# Editing a nanobody against an Actinomycetota glutaredoxin

The starting design is a nanobody (VHH) modelled against a mostly helical face of a glutaredoxin from Actinomycetota.

Target sequence, possibly one domain of the protein: MRDGSVMEIVLLSQDHCKWCDDAKAILERITPAYPASFVVVDLDSAAGRELAARGGVLFPPGLFIDGDLFSYGRLSQRKLARELDQQLSNRDQR

Starting design: QVQLVESGGGLVQPGRSLRLSCAASGYIASSYTRAWYRQAPGKQRELVASITRNGRANYADSVKGRFTISRDNGKNTVYLQMNSLKPEDTAVYYCNVLAYDYWGQGTQVTVSS

Numbering is sequential along each chain, with no antibody scheme. In CDR1, Y32 rests against target R82 and D85, while T33 touches target Y34 and hydrogen bonds to D85 through both backbone and side chain. In CDR2, S50 and N58 hydrogen bond to the backbone of target A33, T52 meets target L88, and N54 bonds to target D92. In CDR3, L98 lies against target I30 and Y34, A99 meets target R82, and D101 bonds to target Q77. From the framework, Y37 contacts target R29, and L47 covers target P32 and A33.

Every binding outcome here, like every structure, comes from computation rather than measurement. Each trial edits the baseline, meaning the best design so far, and is compared with it.

## Trial 1: L to R at position 98

This CDR3 edit is predicted to be strongly deleterious. Binder L98 sits against target I30 and Y34, whereas the arginine variant cannot be placed reliably. A long, charged side chain probably suits this hydrophobic patch poorly. L98 stays.

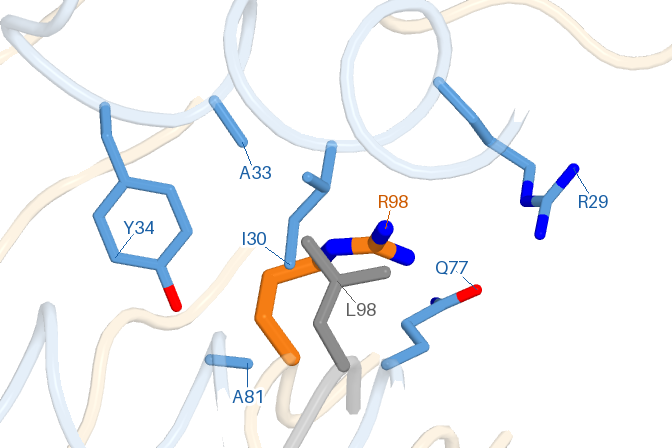
L to R at position 98 near target I30 and Y34, with the old side chain in gray, the new one in orange and target residues in blue. In every panel, a dashed line is a polar contact in that particular model; the text counts only contacts that most of the models share.

## Trial 2: T to P at position 33

The modelled interaction gets much weaker. In CDR1, T33 touches target Y34 and hydrogen bonds to D85, and the proline variant has no dependable pose. Proline lacks both a backbone NH and a hydroxyl, so losing the bonds to the target's carboxylate is a likely cause. The edit is dropped.

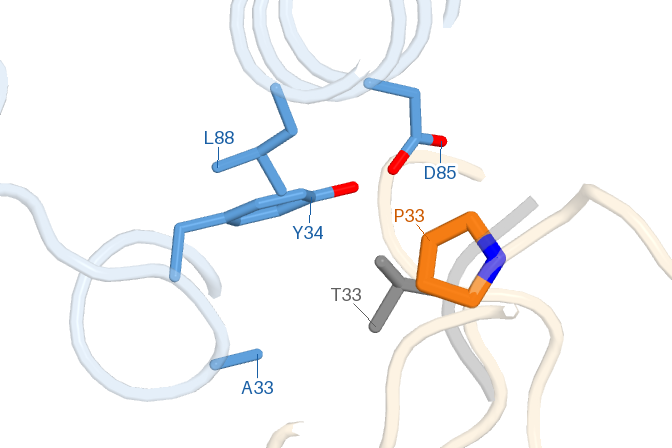
T to P at position 33, overlaid on the baseline pose, with target Y34 and D85.

## Trial 3: A to S at position 99

With serine at this CDR3 position, the design is predicted to bind worse. The backbone hydrogen bond to target R82 survives and a bond to target D85 appears, but the packing against R82 goes. Binder Y37 also stops packing against target R29. The added polar contact apparently does not repay these losses, and A99 remains.

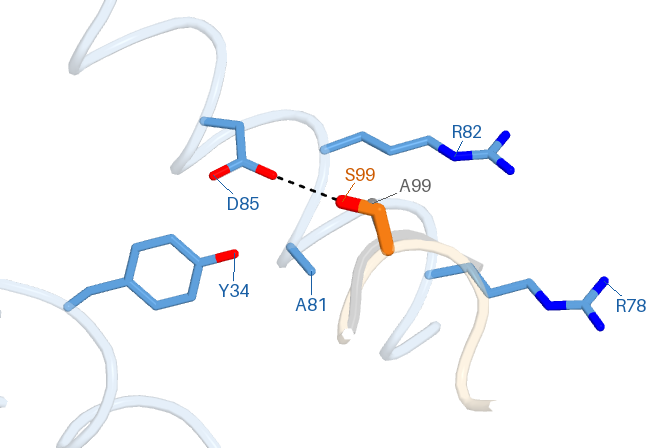
A to S at position 99, beside target R82 and D85.

## Trial 4: T to S at position 52, R to F at 53, N to Y at 58, A to G at 99

Together these edits are predicted to be highly deleterious. In the baseline, T52 meets target L88, R53 grazes target S89 and D92, N58 bonds to target A33, and A99 rests on target R82. The variant's placement is too uncertain to show which contacts survive, and no single edit can be blamed. None is kept.

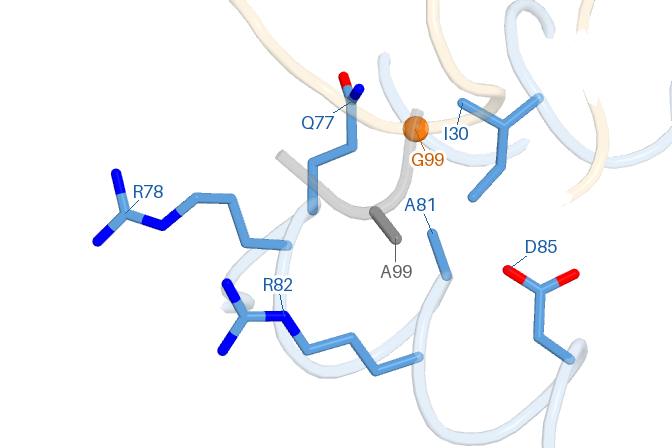
A to G at position 99, overlaid on the baseline pose, with target A81, R82 and D85.

## Trial 5: N to I at position 58

The isoleucine variant is predicted to bind better. This CDR2 position gives up its hydrogen bond to the backbone of target A33 and settles against target Y34 and P35. Those ring-bearing loop residues plausibly make good partners for a branched hydrophobic side chain. The gain comes even though binder T52 loosens its contact with target L88. I58 joins the baseline.

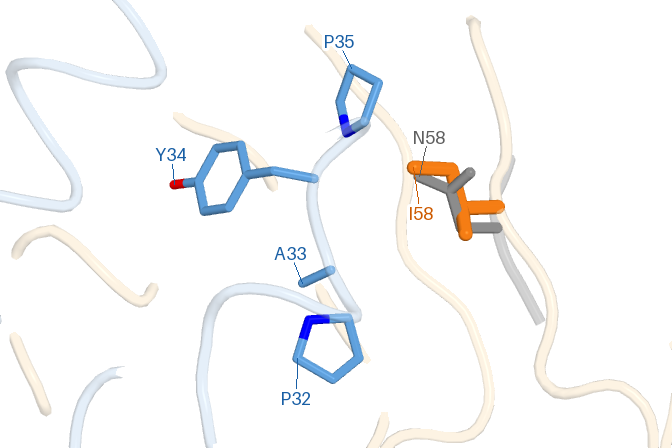
N to I at position 58, with target A33, Y34 and P35.

## Trial 6: R to Q at position 56

This edit is predicted to be neutral. R56 in CDR2 only brushes target G4, P35 and L88, and glutamine just reaches P35. With so little contact, the positive charge seems to matter little. The baseline keeps R56.

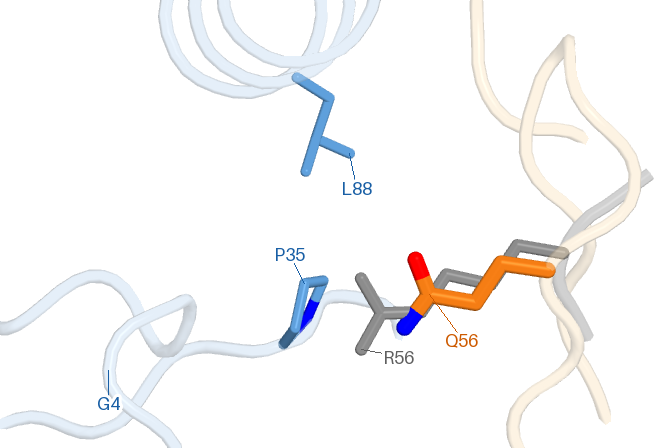
R to Q at position 56, with target G4, P35 and L88.

## Trial 7: Y to T at position 32

Threonine here weakens the modelled interaction. Y32 in CDR1 lies against target R82, while the shorter threonine hydrogen bonds to target D85 instead. A flat ring offers an arginine a broad surface, and the new bond alone does not appear to replace that. The edit is discarded.

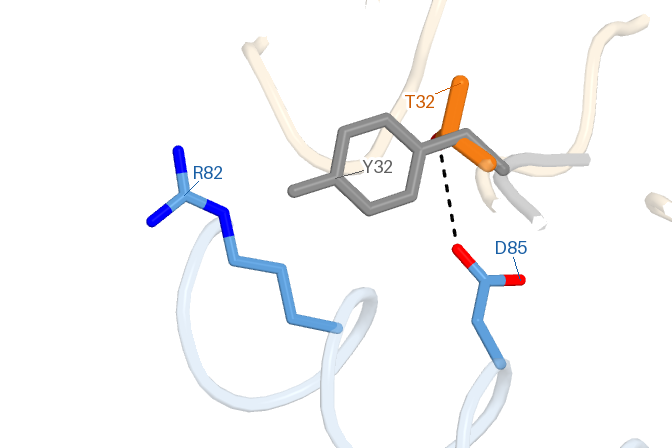
Y to T at position 32, next to target R82 and D85.

## Trial 8: T to L at position 52

Leucine at this CDR2 position is predicted to be beneficial. Where T52 only skims target L88, L52 packs against both L88 and P35. Neighbouring binder R53 also gains packing against target L88 and S89. The larger nonpolar side chain probably fills space that threonine leaves open. L52 is carried forward alongside I58.

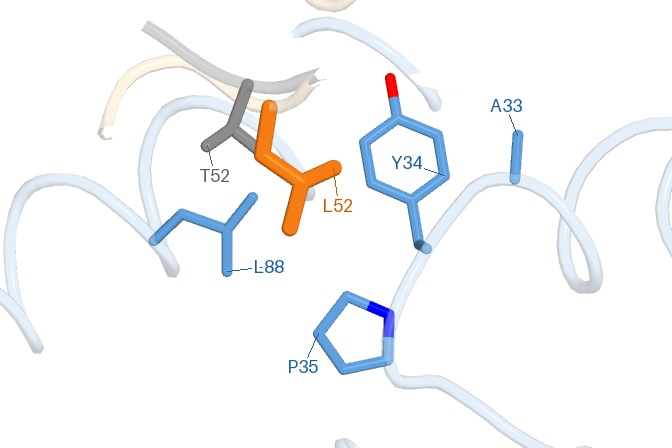
T to L at position 52, with target P35 and L88.

## Trial 9: L to M at position 98

The design is predicted to bind worse with methionine. M98 touches target I30 and Y34 just as leucine does, and binder D101 even gains packing against target Q77, so the contacts do not explain the result. Leucine's branched, less flexible shape may simply fit better, and it is retained.

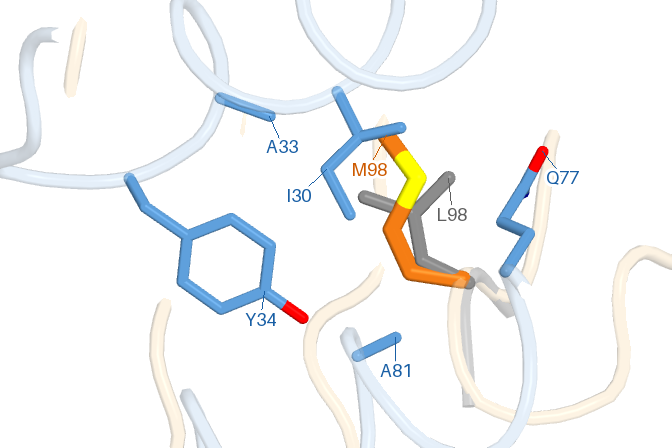
L to M at position 98, with target I30, Y34 and Q77.

## Trial 10: S to I at position 50

The modelled interaction becomes far weaker. S50 in CDR2 sits against target A33 and hydrogen bonds to its backbone, but no reliable arrangement emerges for isoleucine. Extra bulk and a missing hydroxyl could both be costly so close to the target's main chain. The baseline is unchanged.

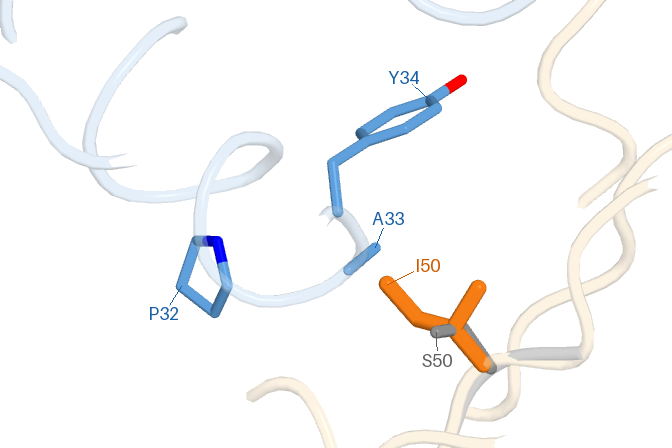
S to I at position 50, overlaid on the baseline pose, with target P32, A33 and Y34.

## Trial 11: L to Y at position 98

Tyrosine is predicted to be strongly deleterious here. It keeps contact with target I30, reaches Q77 and hydrogen bonds to the backbone of R29, but leaves target Y34. Binder R56 gains contact with target G4, while binder R53 loses its packing against target L88 and S89, as does binder A99 against target R82. These scattered changes suggest that the large ring shifts the whole nanobody. L98 stays.

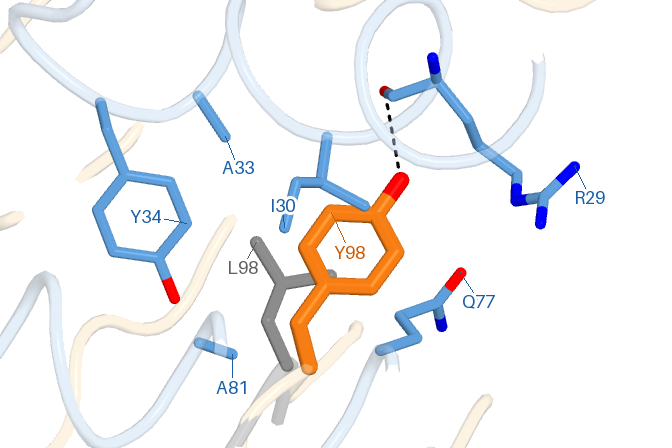
L to Y at position 98, among target R29, I30, Y34 and Q77.

## Trial 12: T to R at position 33, L to M at 52, R to D at 56, A to Q at 99

This combination is predicted to bind far worse. It replaces the binder residues that meet target Y34 and D85 (T33), P35 and L88 (L52), and R82 (A99), along with the peripheral R56. The resulting pose is uncertain. Crowding at binder positions 33 and 99 is plausible, though the edits' effects cannot be separated. All are dropped.

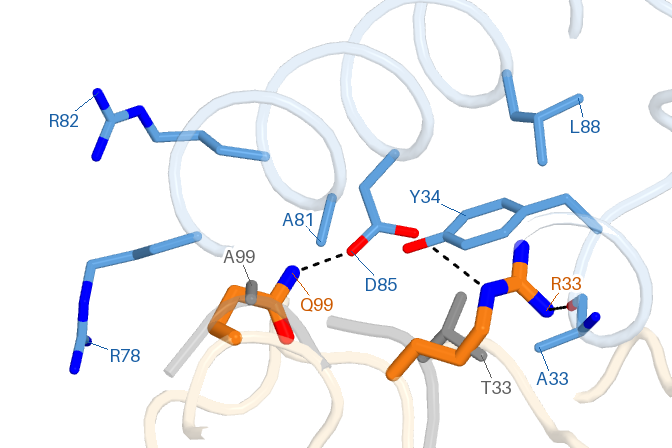
T to R at position 33 and A to Q at position 99, with target Y34, R82 and D85.

## Trial 13: Y to K at position 32, T to W at 33, S to Q at 50, A to Q at 99

These edits greatly weaken the modelled interaction and leave no trustworthy pose. Baseline Y32 lies against target R82 and D85, so lysine would bring a positive charge near that arginine. The small binder residues T33, S50 and A99, which meet target D85, A33 and R82 respectively, all grow larger. Any of these changes could contribute, and none is adopted.

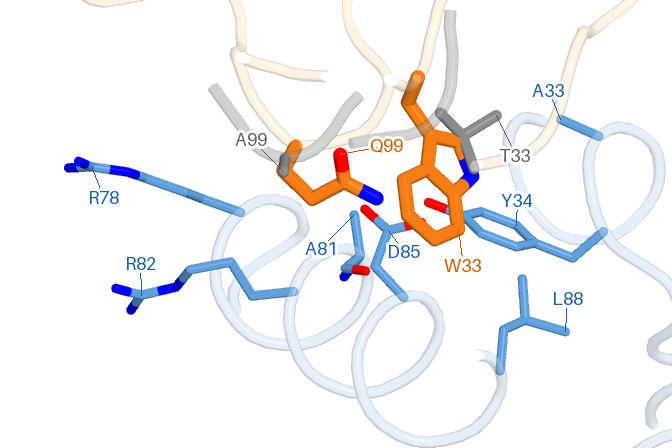
A to Q at position 99 and T to W at position 33, overlaid on the baseline pose, with target Y34, R82 and D85.

## Trial 14: S to T at position 31, T to S at 33, S to K at 50, N to S at 54

The set is predicted to be highly deleterious, and the variant cannot be positioned with confidence. Binder S31 and N54 make only glancing contact with target D85 and D92, respectively. Serine at 33 keeps a hydroxyl but loses a methyl group that may help against target Y34. Lysine in place of the small S50, beside target A33, is a reasonable suspect, although it is not tested alone. The baseline stands.

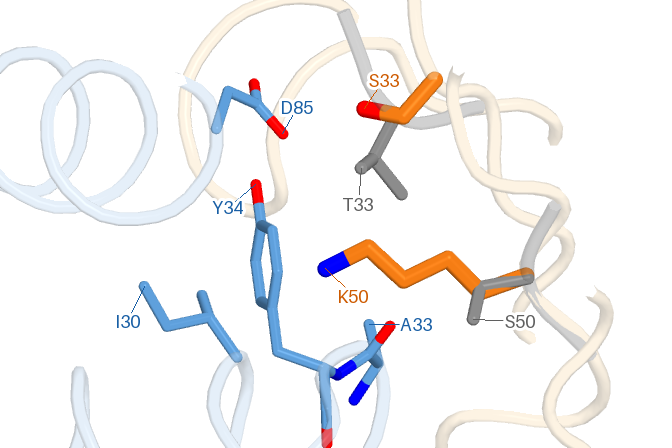
T to S at position 33 and S to K at position 50, overlaid on the baseline pose, with target A33, Y34 and D85.

## Trial 15: L to F at position 98

With phenylalanine, the design is predicted to bind much worse. F98 retains target I30 and Y34 and adds target A33, so the contacts alone do not account for the drop. Taken with arginine, methionine and tyrosine, this suggests that the site needs leucine's size and shape as well as its hydrophobicity. L98 is kept.

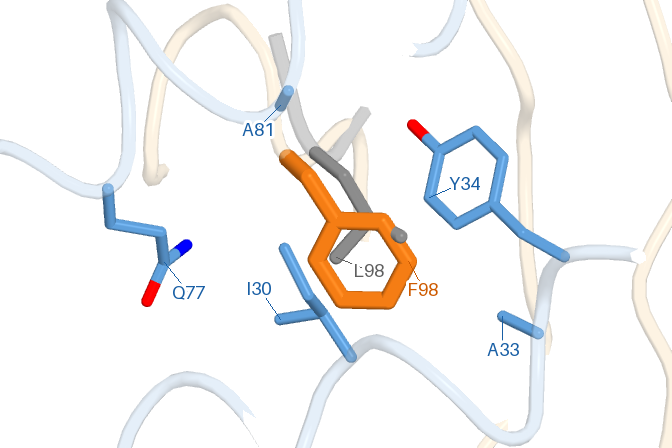
L to F at position 98, with target I30, A33 and Y34.

## Trial 16: Y to H at position 32, R to N at 53, N to K at 54, Y to F at 100

The modelled interaction gets stronger. Binder H32 trades tyrosine's packing against target R82 and D85 for a hydrogen bond to D85. In CDR3, F100 lies against target R82, where Y100 only grazes target R78. This may make up for the packing lost at position 32, which goes unreplaced in trial 7.

In CDR2, N53 hydrogen bonds to target D92, replacing R53's salt bridge to D92 and its packing against target L88 and S89. Binder K54 rests against D92 and bonds to its backbone, where N54 hardly reaches it. Binder R56 also gains packing against target P35. The credit belongs to the set as a whole, and all four edits enter the baseline.

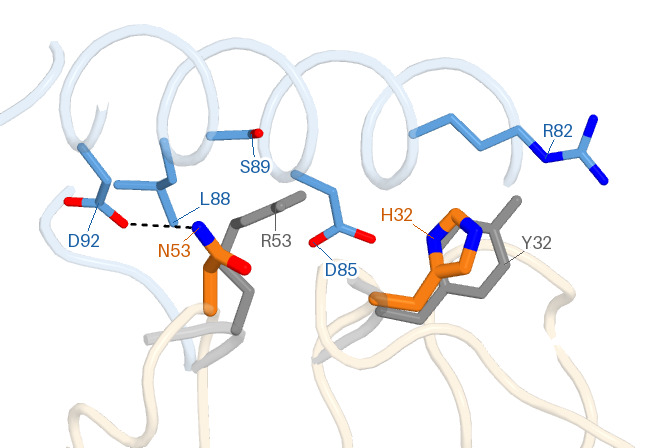
R to N at position 53 and Y to H at position 32, with target R82, D85 and D92.

## The final design

The best design overall comes from trial 16 and carries H32, L52, N53, K54, I58 and F100. It is predicted to bind far better than the starting design, and its interface is modelled with confidence.

Final sequence: QVQLVESGGGLVQPGRSLRLSCAASGYIASSHTRAWYRQAPGKQRELVASILNKGRAIYADSVKGRFTISRDNGKNTVYLQMNSLKPEDTAVYYCNVLAFDYWGQGTQVTVSS

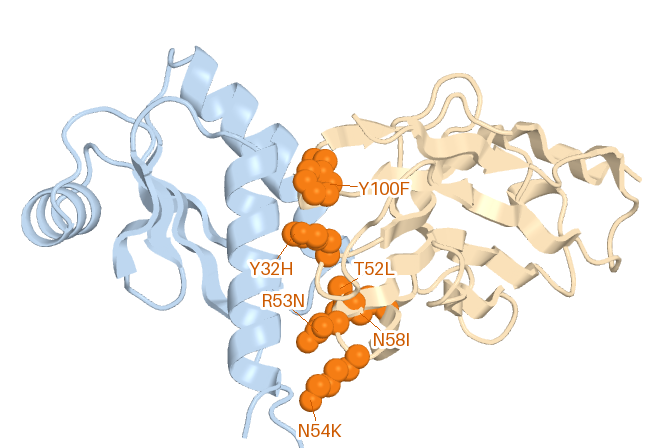
The whole final complex, with the target in pale blue, the binder in pale orange and side chains that differ from the start as orange spheres.

## What this target wants from a binder

The predictions favor branched aliphatic side chains on the target's nonpolar surface: binder L98 against target I30 and Y34, I58 against target Y34 and P35, and L52 against target L88. They also favor small residues at close contacts, with T33 bonding to target D85, S50 to the backbone of target A33, and A99 resting on target R82. Binder Y37, L47 and D101 contribute contacts but are untested.

Along the target helix bearing R82, D85 and D92, the favored combination offers hydrogen bonds to the aspartates from binder H32, N53 and K54, and a ring to the arginine from F100. These are supported only as a group. Binder position 56 tolerates glutamine.

The predictions argue against charged, aromatic or more flexible replacements for binder L98, proline at 33 and bulk at 50. They also disfavor giving up packing against target R82 for a hydrogen bond alone, as threonine at 32 and serine at 99 do.